# Tuning a nanobody against the regulator YvdT

The surface in question is a largely helical patch on YvdT, a putative helix-turn-helix transcriptional regulator. It mixes hydrophobic side chains with small residues and several charged ones, and the binder that covers it is a nanobody.

Target sequence: MNGYERRTELKKDKIRTAALELFCAYGTDKTSINEIAQKAGVAPASIYNYFGSKEGLMKDTTKNLLESGWQARKELWETNLPFPELVKRAVSMNYDFIDHINLDTLRVLFNTDPEIKKLADDFYKHRYSYIVGQFIEKGRREGYIRKDISIEAATIYLKMYQDVFQQPEILKNSNKDLLKELCDLMLYGLAGQPITDQTE

Starting nanobody: QVQLVESGGGLVQAGGSLRLSCAASGSIFVFNTMGWYRQAPGKQRELVAAIGFLGKTKYADSVKGRFTLSRDNAKNTVYLQMNSLKPEDTAVYYCNVERAVDYWGQGTQVTVSS

A model of the two together, with the target as the first chain:
Amino acid sequence: MNGYERRTELKKDKIRTAALELFCAYGTDKTSINEIAQKAGVAPASIYNYFGSKEGLMKDTTKNLLESGWQARKELWETNLPFPELVKRAVSMNYDFIDHINLDTLRVLFNTDPEIKKLADDFYKHRYSYIVGQFIEKGRREGYIRKDISIEAATIYLKMYQDVFQQPEILKNSNKDLLKELCDLMLYGLAGQPITDQTE
Amino acid sequence: QVQLVESGGGLVQAGGSLRLSCAASGSIFVFNTMGWYRQAPGKQRELVAAIGFLGKTKYADSVKGRFTLSRDNAKNTVYLQMNSLKPEDTAVYYCNVERAVDYWGQGTQVTVSS
Repeated sequence: MNGYERRTELKKDKIRTAALELFCAYGTDKTSINEIAQKAGVAPASIYNYFGSKEGLMKDTTKNLLESGWQARKELWETNLPFPELVKRAVSMNYDFIDHINLDTLRVLFNTDPEIKKLADDFYKHRYSYIVGQFIEKGRREGYIRKDISIEAATIYLKMYQDVFQQPEILKNSNKDLLKELCDLMLYGLAGQPITDQTE
Repeated sequence: QVQLVESGGGLVQAGGSLRLSCAASGSIFVFNTMGWYRQAPGKQRELVAAIGFLGKTKYADSVKGRFTLSRDNAKNTVYLQMNSLKPEDTAVYYCNVERAVDYWGQGTQVTVSS
């Protein structure tokens, strides 16, 4: 990347950061290009030049958000931490995401913008399947995921939760505590032992 | 992958003020928590203040009302304004970024003389 391209990406990143902050705080409908420009320290013309429109910026910001989430999860699974600690950090990361994101905005975007929905679905299909496979393989290798549950079954189990997390009835700011409970069931339930009378 | 550069430490008289800053190098950190910990000689490292991406703050009880943490996400920088400093605030102050893993600065000395 040459110096001109680097300066351009840094300016785009300022705009993306400002847009993300305002969209998460107030939602997309309540946030104007002028407010984003002021927060980013750029002229409004720069936003139009780089992103075309508010809608273009929303799509680019959504893509950047997905990429950032992927990088954070990749960093986690590339550590040498024991599986129980990785699960604990994965749960904490999910809680931080749920606490900070505007779920009502995401619900509207996923249900009214087919390009956003497709972007998220394609991103999940390619990248999250890799992380899920690594999670299951590590858990089985270290003795925390049952050997008698196939990788295929565990993968379907986790996908069922991802599908539930995207339902409009679930994806709401009023459901943040419910979503955290579902995350607990998903991750700790998968790593649990078969139910027996030997809990003592 | 992430480097943290602290600045603003030093020697100050009791009742004085200092402003610490910590700049993170690297990619934009989305949904991270940044903050400050401190460690006095012979004591364990303790949380001083933390701030989330959208500005939600948490402070140790011993510094509430005297310290203010803020962040500038565009610059990947947090600022700790320390007012009404006491000798008990003397410590090495460490910047922290918590994400999938913790990243730590090398520390900056704050010394409050009586």

All structures here are computer models, and every effect on binding is predicted from them rather than measured. Numbering runs sequentially along each chain, not by an antibody scheme. Mutations are always in the binder, mainly in its binding loops, the CDRs. Each mutant is made from, and compared with, the best design so far, called the reference. The first reference is the starting nanobody, whose position on the target is too uncertain to assign contacts.

## Leucine in place of Phe53

This CDR2 mutation trades an aromatic ring, with no known partners, for a smaller aliphatic group. The mutant is predicted to bind more weakly. Its placement is also uncertain, so contacts cannot explain the loss.

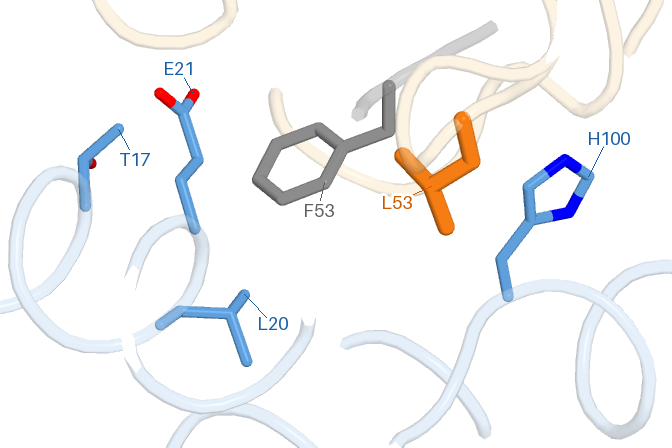
Leucine in place of binder Phe53, with the old side chain gray, the new one orange and target Thr17, Leu20, Glu21 and His100 blue. Here and below, any dashes link polar atoms that lie close in one sampled model; the description keeps to bonds found in a majority of the models.

## Leucine in place of Tyr103

Here leucine removes both a ring and a hydroxyl from CDR3. The result is a predicted loss. Tyrosine can hydrogen-bond and leucine's side chain cannot, but neither model is dependable enough to show whether that matters.

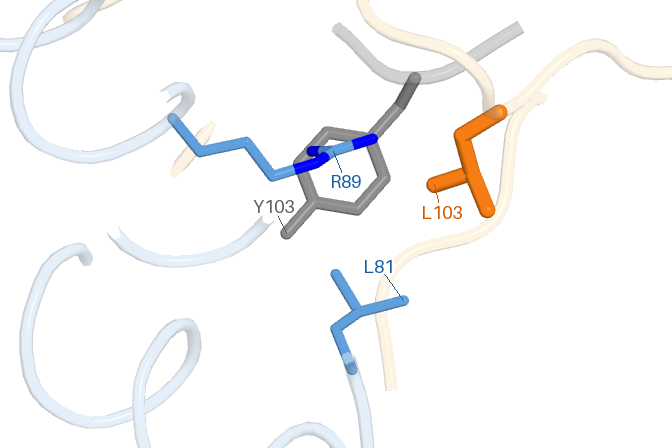
Leucine in place of binder Tyr103, with target Leu81 and Arg89 and the old binder laid onto the new pose.

## Asparagine in place of Ile28, leucine of Phe31, serine of Gly52, isoleucine of Ala100

CDR1 gains an amide and loses a ring, while small residues in CDR2 and CDR3 grow. This mutant underperforms in silico. It finds no settled position, and no single mutation can be blamed.

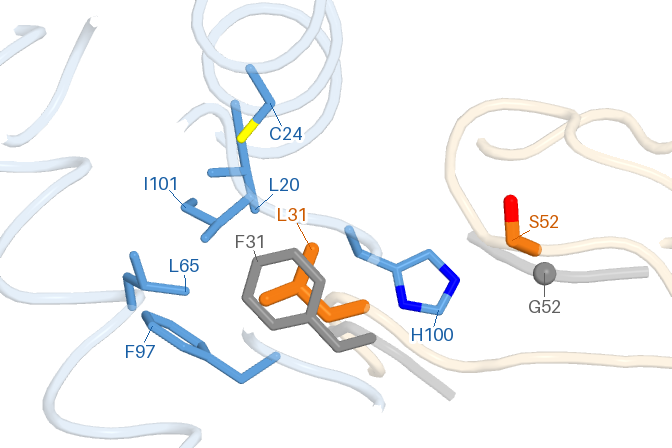
Leucine in place of binder Phe31 and serine in place of Gly52, with target Leu20, Cys24, Phe97 and His100.

## Arginine in place of Gly52, methionine of Phe53, isoleucine of Leu54, lysine of Arg99

CDR2 acquires a long positive side chain and two different hydrophobic ones, while CDR3 exchanges one positive group for another. The combination is expected to be a weaker binder, with no trustworthy contacts to say why.

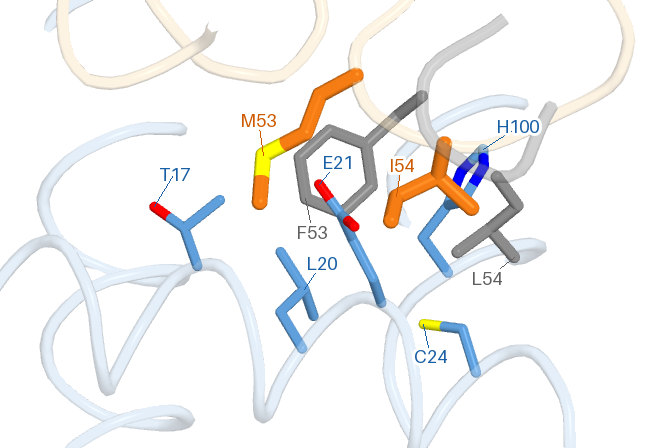
Isoleucine in place of binder Leu54 and methionine in place of Phe53, with target Leu20, Glu21, Cys24 and His100.

## Tyrosine in place of Leu54

A larger, partly polar ring replaces this CDR2 leucine. The modelled interface deteriorates. Extra bulk may be unwelcome here, though the placement remains too vague to demonstrate a clash.

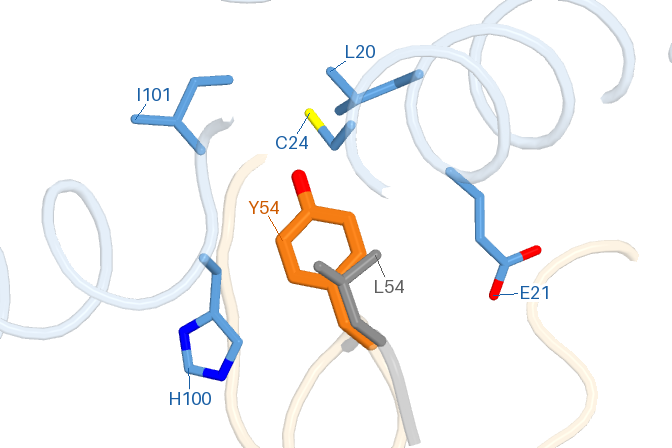
Tyrosine in place of binder Leu54, with target Leu20, Glu21, Cys24 and His100.

## Isoleucine in place of Val30, proline of Leu54, lysine of Arg99, threonine of Asp102

This mutant slightly enlarges a CDR1 side chain, constrains the CDR2 backbone, and alters one CDR3 charged group while removing another. Weaker binding is predicted. The docking is again unresolved, leaving the cause open.

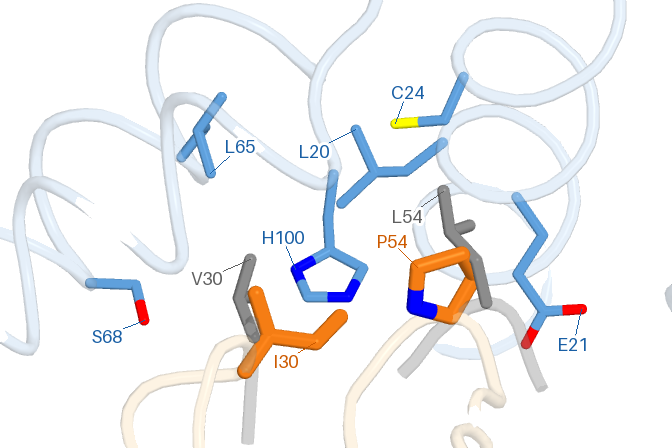
Isoleucine in place of binder Val30 and proline in place of Leu54, with target Leu20, Glu21, Cys24 and Leu65.

## Tyrosine in place of Gly52, tyrosine of Arg99, glutamine of Ala100

Rings enter CDR2 and CDR3, and an amide replaces a methyl group next to the second ring. The outcome is a predicted loss, and the model offers no reliable contacts to account for it.

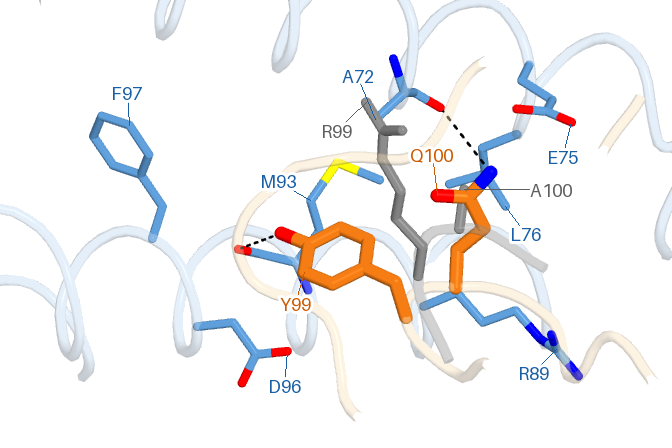
Glutamine in place of binder Ala100 and tyrosine in place of Arg99, with target Ala72, Arg89, Met93 and Asp96.

## Threonine in place of Val30, asparagine of Phe31, proline of Gly52

Two hydrophobic CDR1 residues turn polar, and a flexible CDR2 position stiffens. The mutant underperforms the starting nanobody in silico. Losing hydrophobic surface could contribute, but its position on the target is still ill defined.

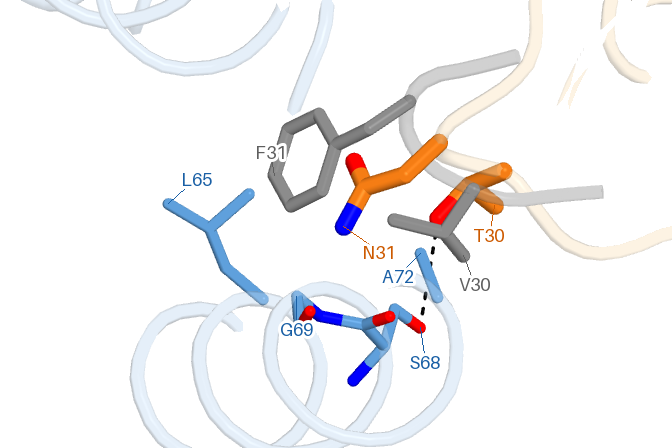
Asparagine in place of binder Phe31 and threonine in place of Val30, with target Leu65, Ser68, Gly69 and Ala72 and the old binder laid onto the new pose.

## Tyrosine in place of Phe29

This mutation adds a hydroxyl to a CDR1 ring whose partners are unknown. The mutant is predicted to bind far more tightly and becomes the reference.

The nanobody now has a well-defined position, with Tyr29 against target Leu65, Ser68, Gly69, Ala72 and Met93. Small residues on a helix leave room for a flat ring to lie close. The hydroxyl may suit this partly polar spot, but no hydrogen bond is identified, so the contacts do not fully explain its advantage over phenylalanine.

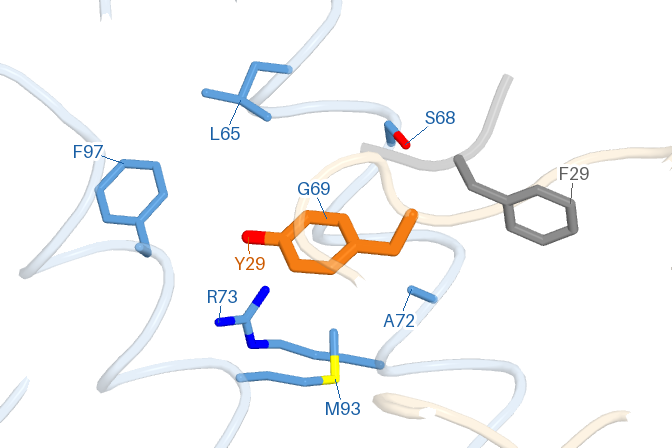
Tyrosine in place of binder Phe29, with target Leu65, Ser68, Gly69, Ala72 and Met93.

## Lysine in place of Phe31

Lysine replaces a CDR1 ring that nestles among target Leu20, Cys24, Leu65, Asp96, Phe97, His100 and Ile101. The predicted loss is large, and the nanobody no longer docks convincingly. Burying a charge in this mostly hydrophobic pocket is probably costly, even with target Asp96 nearby.

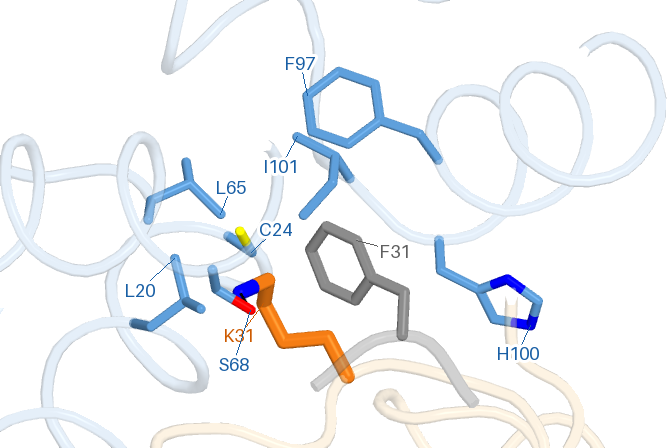
Lysine in place of binder Phe31, with target Leu20, Cys24, Leu65, Phe97, His100 and Ile101.

## Glutamine in place of Tyr29, serine of Phe31, lysine of Arg99, isoleucine of Ala100

In the reference, the two CDR1 rings occupy the sites just described, Arg99 forms a salt bridge with target Asp96, and Ala100 touches target Ala72 and Met93. With all four replaced, the mutant is expected to be a much weaker binder. Its placement becomes uncertain. Removing both rings is a plausible cause, although the CDR3 mutations may contribute.

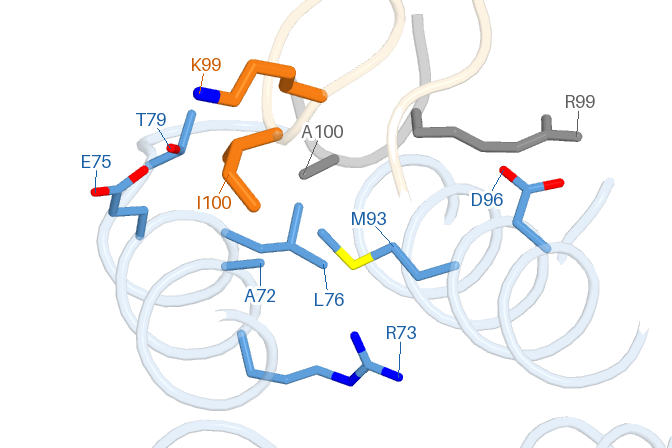
Isoleucine in place of binder Ala100 and lysine in place of Arg99, with target Ala72, Glu75, Met93 and Asp96.

## Glycine in place of Arg99

Glycine removes the CDR3 side chain that pairs with target Asp96. The modelled interface improves, and this mutant, retaining Tyr29, becomes the reference.

Gly99 only brushes target Arg89, but hydrogen bonds appear elsewhere, from the binder's Val30 backbone to target Ser68 and from binder Tyr103 to target Glu75. A smaller, more flexible residue may let the loops settle better. A salt bridge can be worth less than it looks, since both charges must shed water to form it.

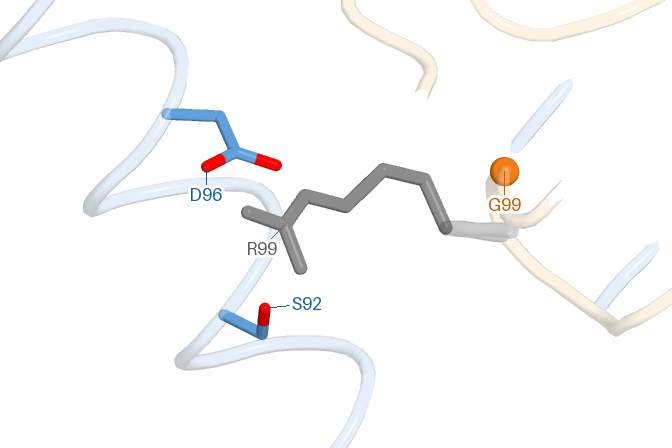
Glycine in place of binder Arg99, with target Ser92 and Asp96.

## Alanine in place of Phe31

Alanine shortens the ring in the pocket around target Leu20 and Phe97 to a methyl group. Much weaker binding is predicted.

Ala31 merely grazes target Asp96 and Phe97. Binder Tyr29 loses target Met93, and binder Leu54 loses target Ala25, although binder Val101 gains target Glu75. Since alanine adds no charge, the result suggests that this pocket needs filling, and that its occupant helps seat other residues.

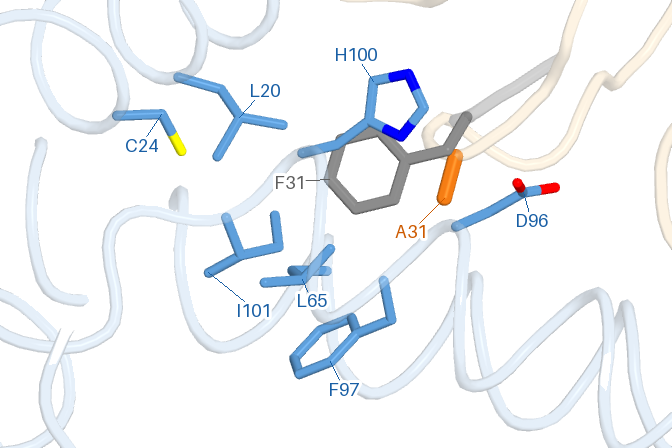
Alanine in place of binder Phe31, with target Leu20, Cys24, Asp96, Phe97 and His100.

## Isoleucine in place of Phe31, serine of Gly52, glycine of Ala100, serine of Asp102

Before these mutations, Phe31 fills its pocket and Gly52 has no steady partner. Ala100 touches target Ala72 and Met93 and bonds through its backbone to target Arg89, with which Asp102 forms a salt bridge. The mutant outperforms the reference in silico, and all four mutations carry forward.

Ile31 keeps most of the pocket but misses target Leu20 and Cys24, while Ser52 lightly touches target His100. Gly100 retains only the backbone bond, and Ser102 hydrogen-bonds to target Arg89. Isoleucine seems large and hydrophobic enough to serve, and a slimmer CDR3 may fit more easily. The contacts do not reveal which mutation supplies the gain.

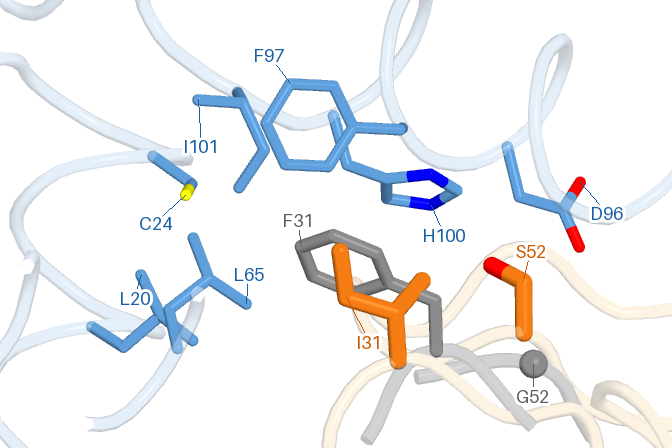
Isoleucine in place of binder Phe31 and serine in place of Gly52, with target Leu20, Leu65, Phe97 and His100.

## Lysine in place of Tyr29

A flexible, charged chain replaces the ring lying on target Ser68, Gly69, Ala72 and Met93. The modelled interface deteriorates sharply.

Lys29 keeps only target Ala72 and Met93. Binder Val30 also loses target Leu20, and binder Ile31 loses target Phe97. Lysine probably cannot cover this shallow, uncharged patch as tyrosine does, loosening the rest of CDR1.

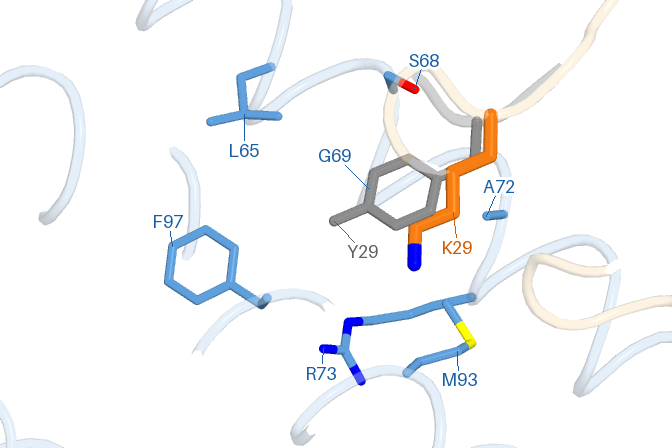
Lysine in place of binder Tyr29, with target Ser68, Gly69, Ala72 and Met93.

## Proline in place of Val30, phenylalanine of Ile31, serine of Asn32

In this CDR1 stretch, Val30 touches target Leu20, Ile31 sits in the pocket, and Asn32 has no consistent partner. Replacing all three brings a predicted gain, and the mutant becomes the reference.

Pro30 reaches target Leu65 as well as Leu20, and the restored Phe31 regains target Leu20 and Cys24. Ser32 makes no steady contact. Fuller packing and a loop stiffened by proline are likely contributors, but their effects cannot be separated.

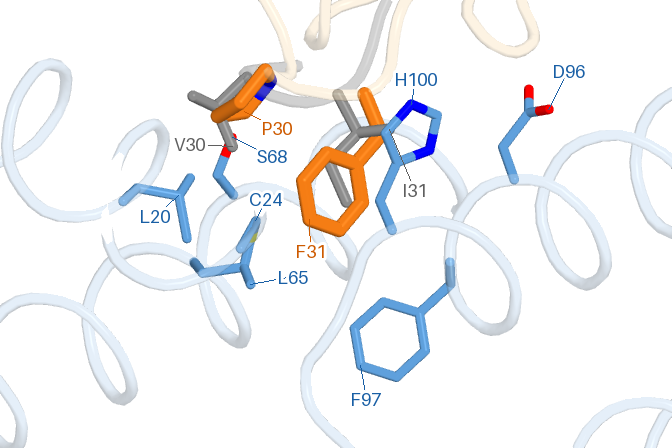
Phenylalanine in place of binder Ile31 and proline in place of Val30, with target Leu20, Cys24, Leu65 and Phe97.

## Glycine in place of Phe53

Glycine strips away the CDR2 ring resting on target Leu20, Glu21 and His100. The mutant is predicted to bind far more weakly.

Gly53 barely reaches target His100. Binder Leu54 loses target Ala25, framework Asn73 loses its packing against target Glu21, and binder Ser102 loses its bond to target Arg89. The ring likely braces the whole interface. Leucine here also underperformed in silico, in the starting nanobody, which fits a preference for an aromatic side chain.

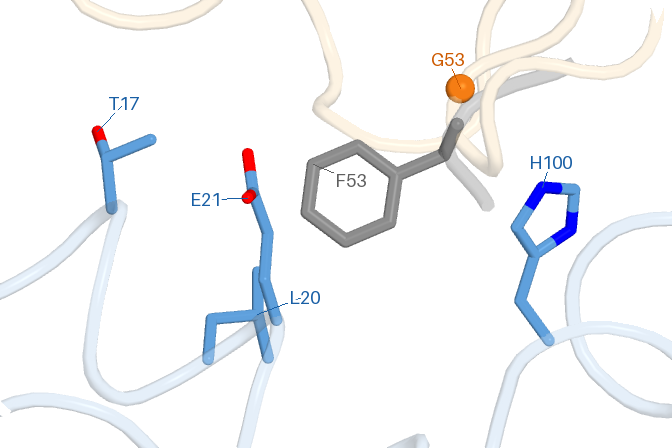
Glycine in place of binder Phe53, with target Thr17, Leu20, Glu21 and His100.

## The best design and what YvdT favors

The best design carries Tyr29, Pro30, Ser32, Ser52, Gly99, Gly100 and Ser102, with its original Phe31 restored. It has a confidently modelled interface and is expected to be a far stronger binder than the starting nanobody.

Its sequence: QVQLVESGGGLVQAGGSLRLSCAASGSIYPFSTMGWYRQAPGKQRELVAAISFLGKTKYADSVKGRFTLSRDNAKNTVYLQMNSLKPEDTAVYYCNVEGGVSYWGQGTQVTVSS

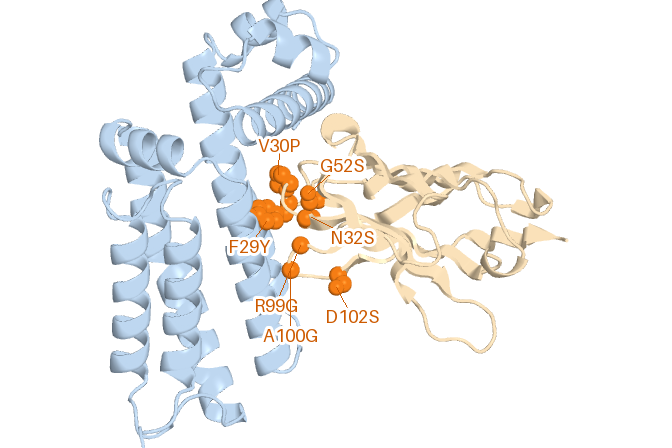
The final complex, with the target pale blue, the binder pale orange and side chains that differ from the start as orange spheres.

The predictions favor three aromatic anchors on the binder. Tyrosine at 29 covers target Ser68, Gly69, Ala72 and Met93. Phenylalanine at 31 fills the pocket around target Leu20, Leu65 and Phe97, where isoleucine appears tolerable. Phenylalanine at 53 rests on target Leu20, Glu21 and His100. Binder Pro30 and Leu54 extend this packing, and framework Asn73 hydrogen-bonds to target Glu21.

In CDR3, the models favor glycine over arginine at 99, along with uncharged hydrogen-bonding partners: the Gly100 backbone and Ser102 for target Arg89, and Tyr103 for target Glu75. Binder Val101 packs against target Glu75 and Leu76. Support for Pro30, Gly100 and Ser102 comes only from combined mutations. The predictions argue most strongly against lysine at binder positions 29 and 31, and against shrinking the side chains at 31 or 53 until they leave their sites empty.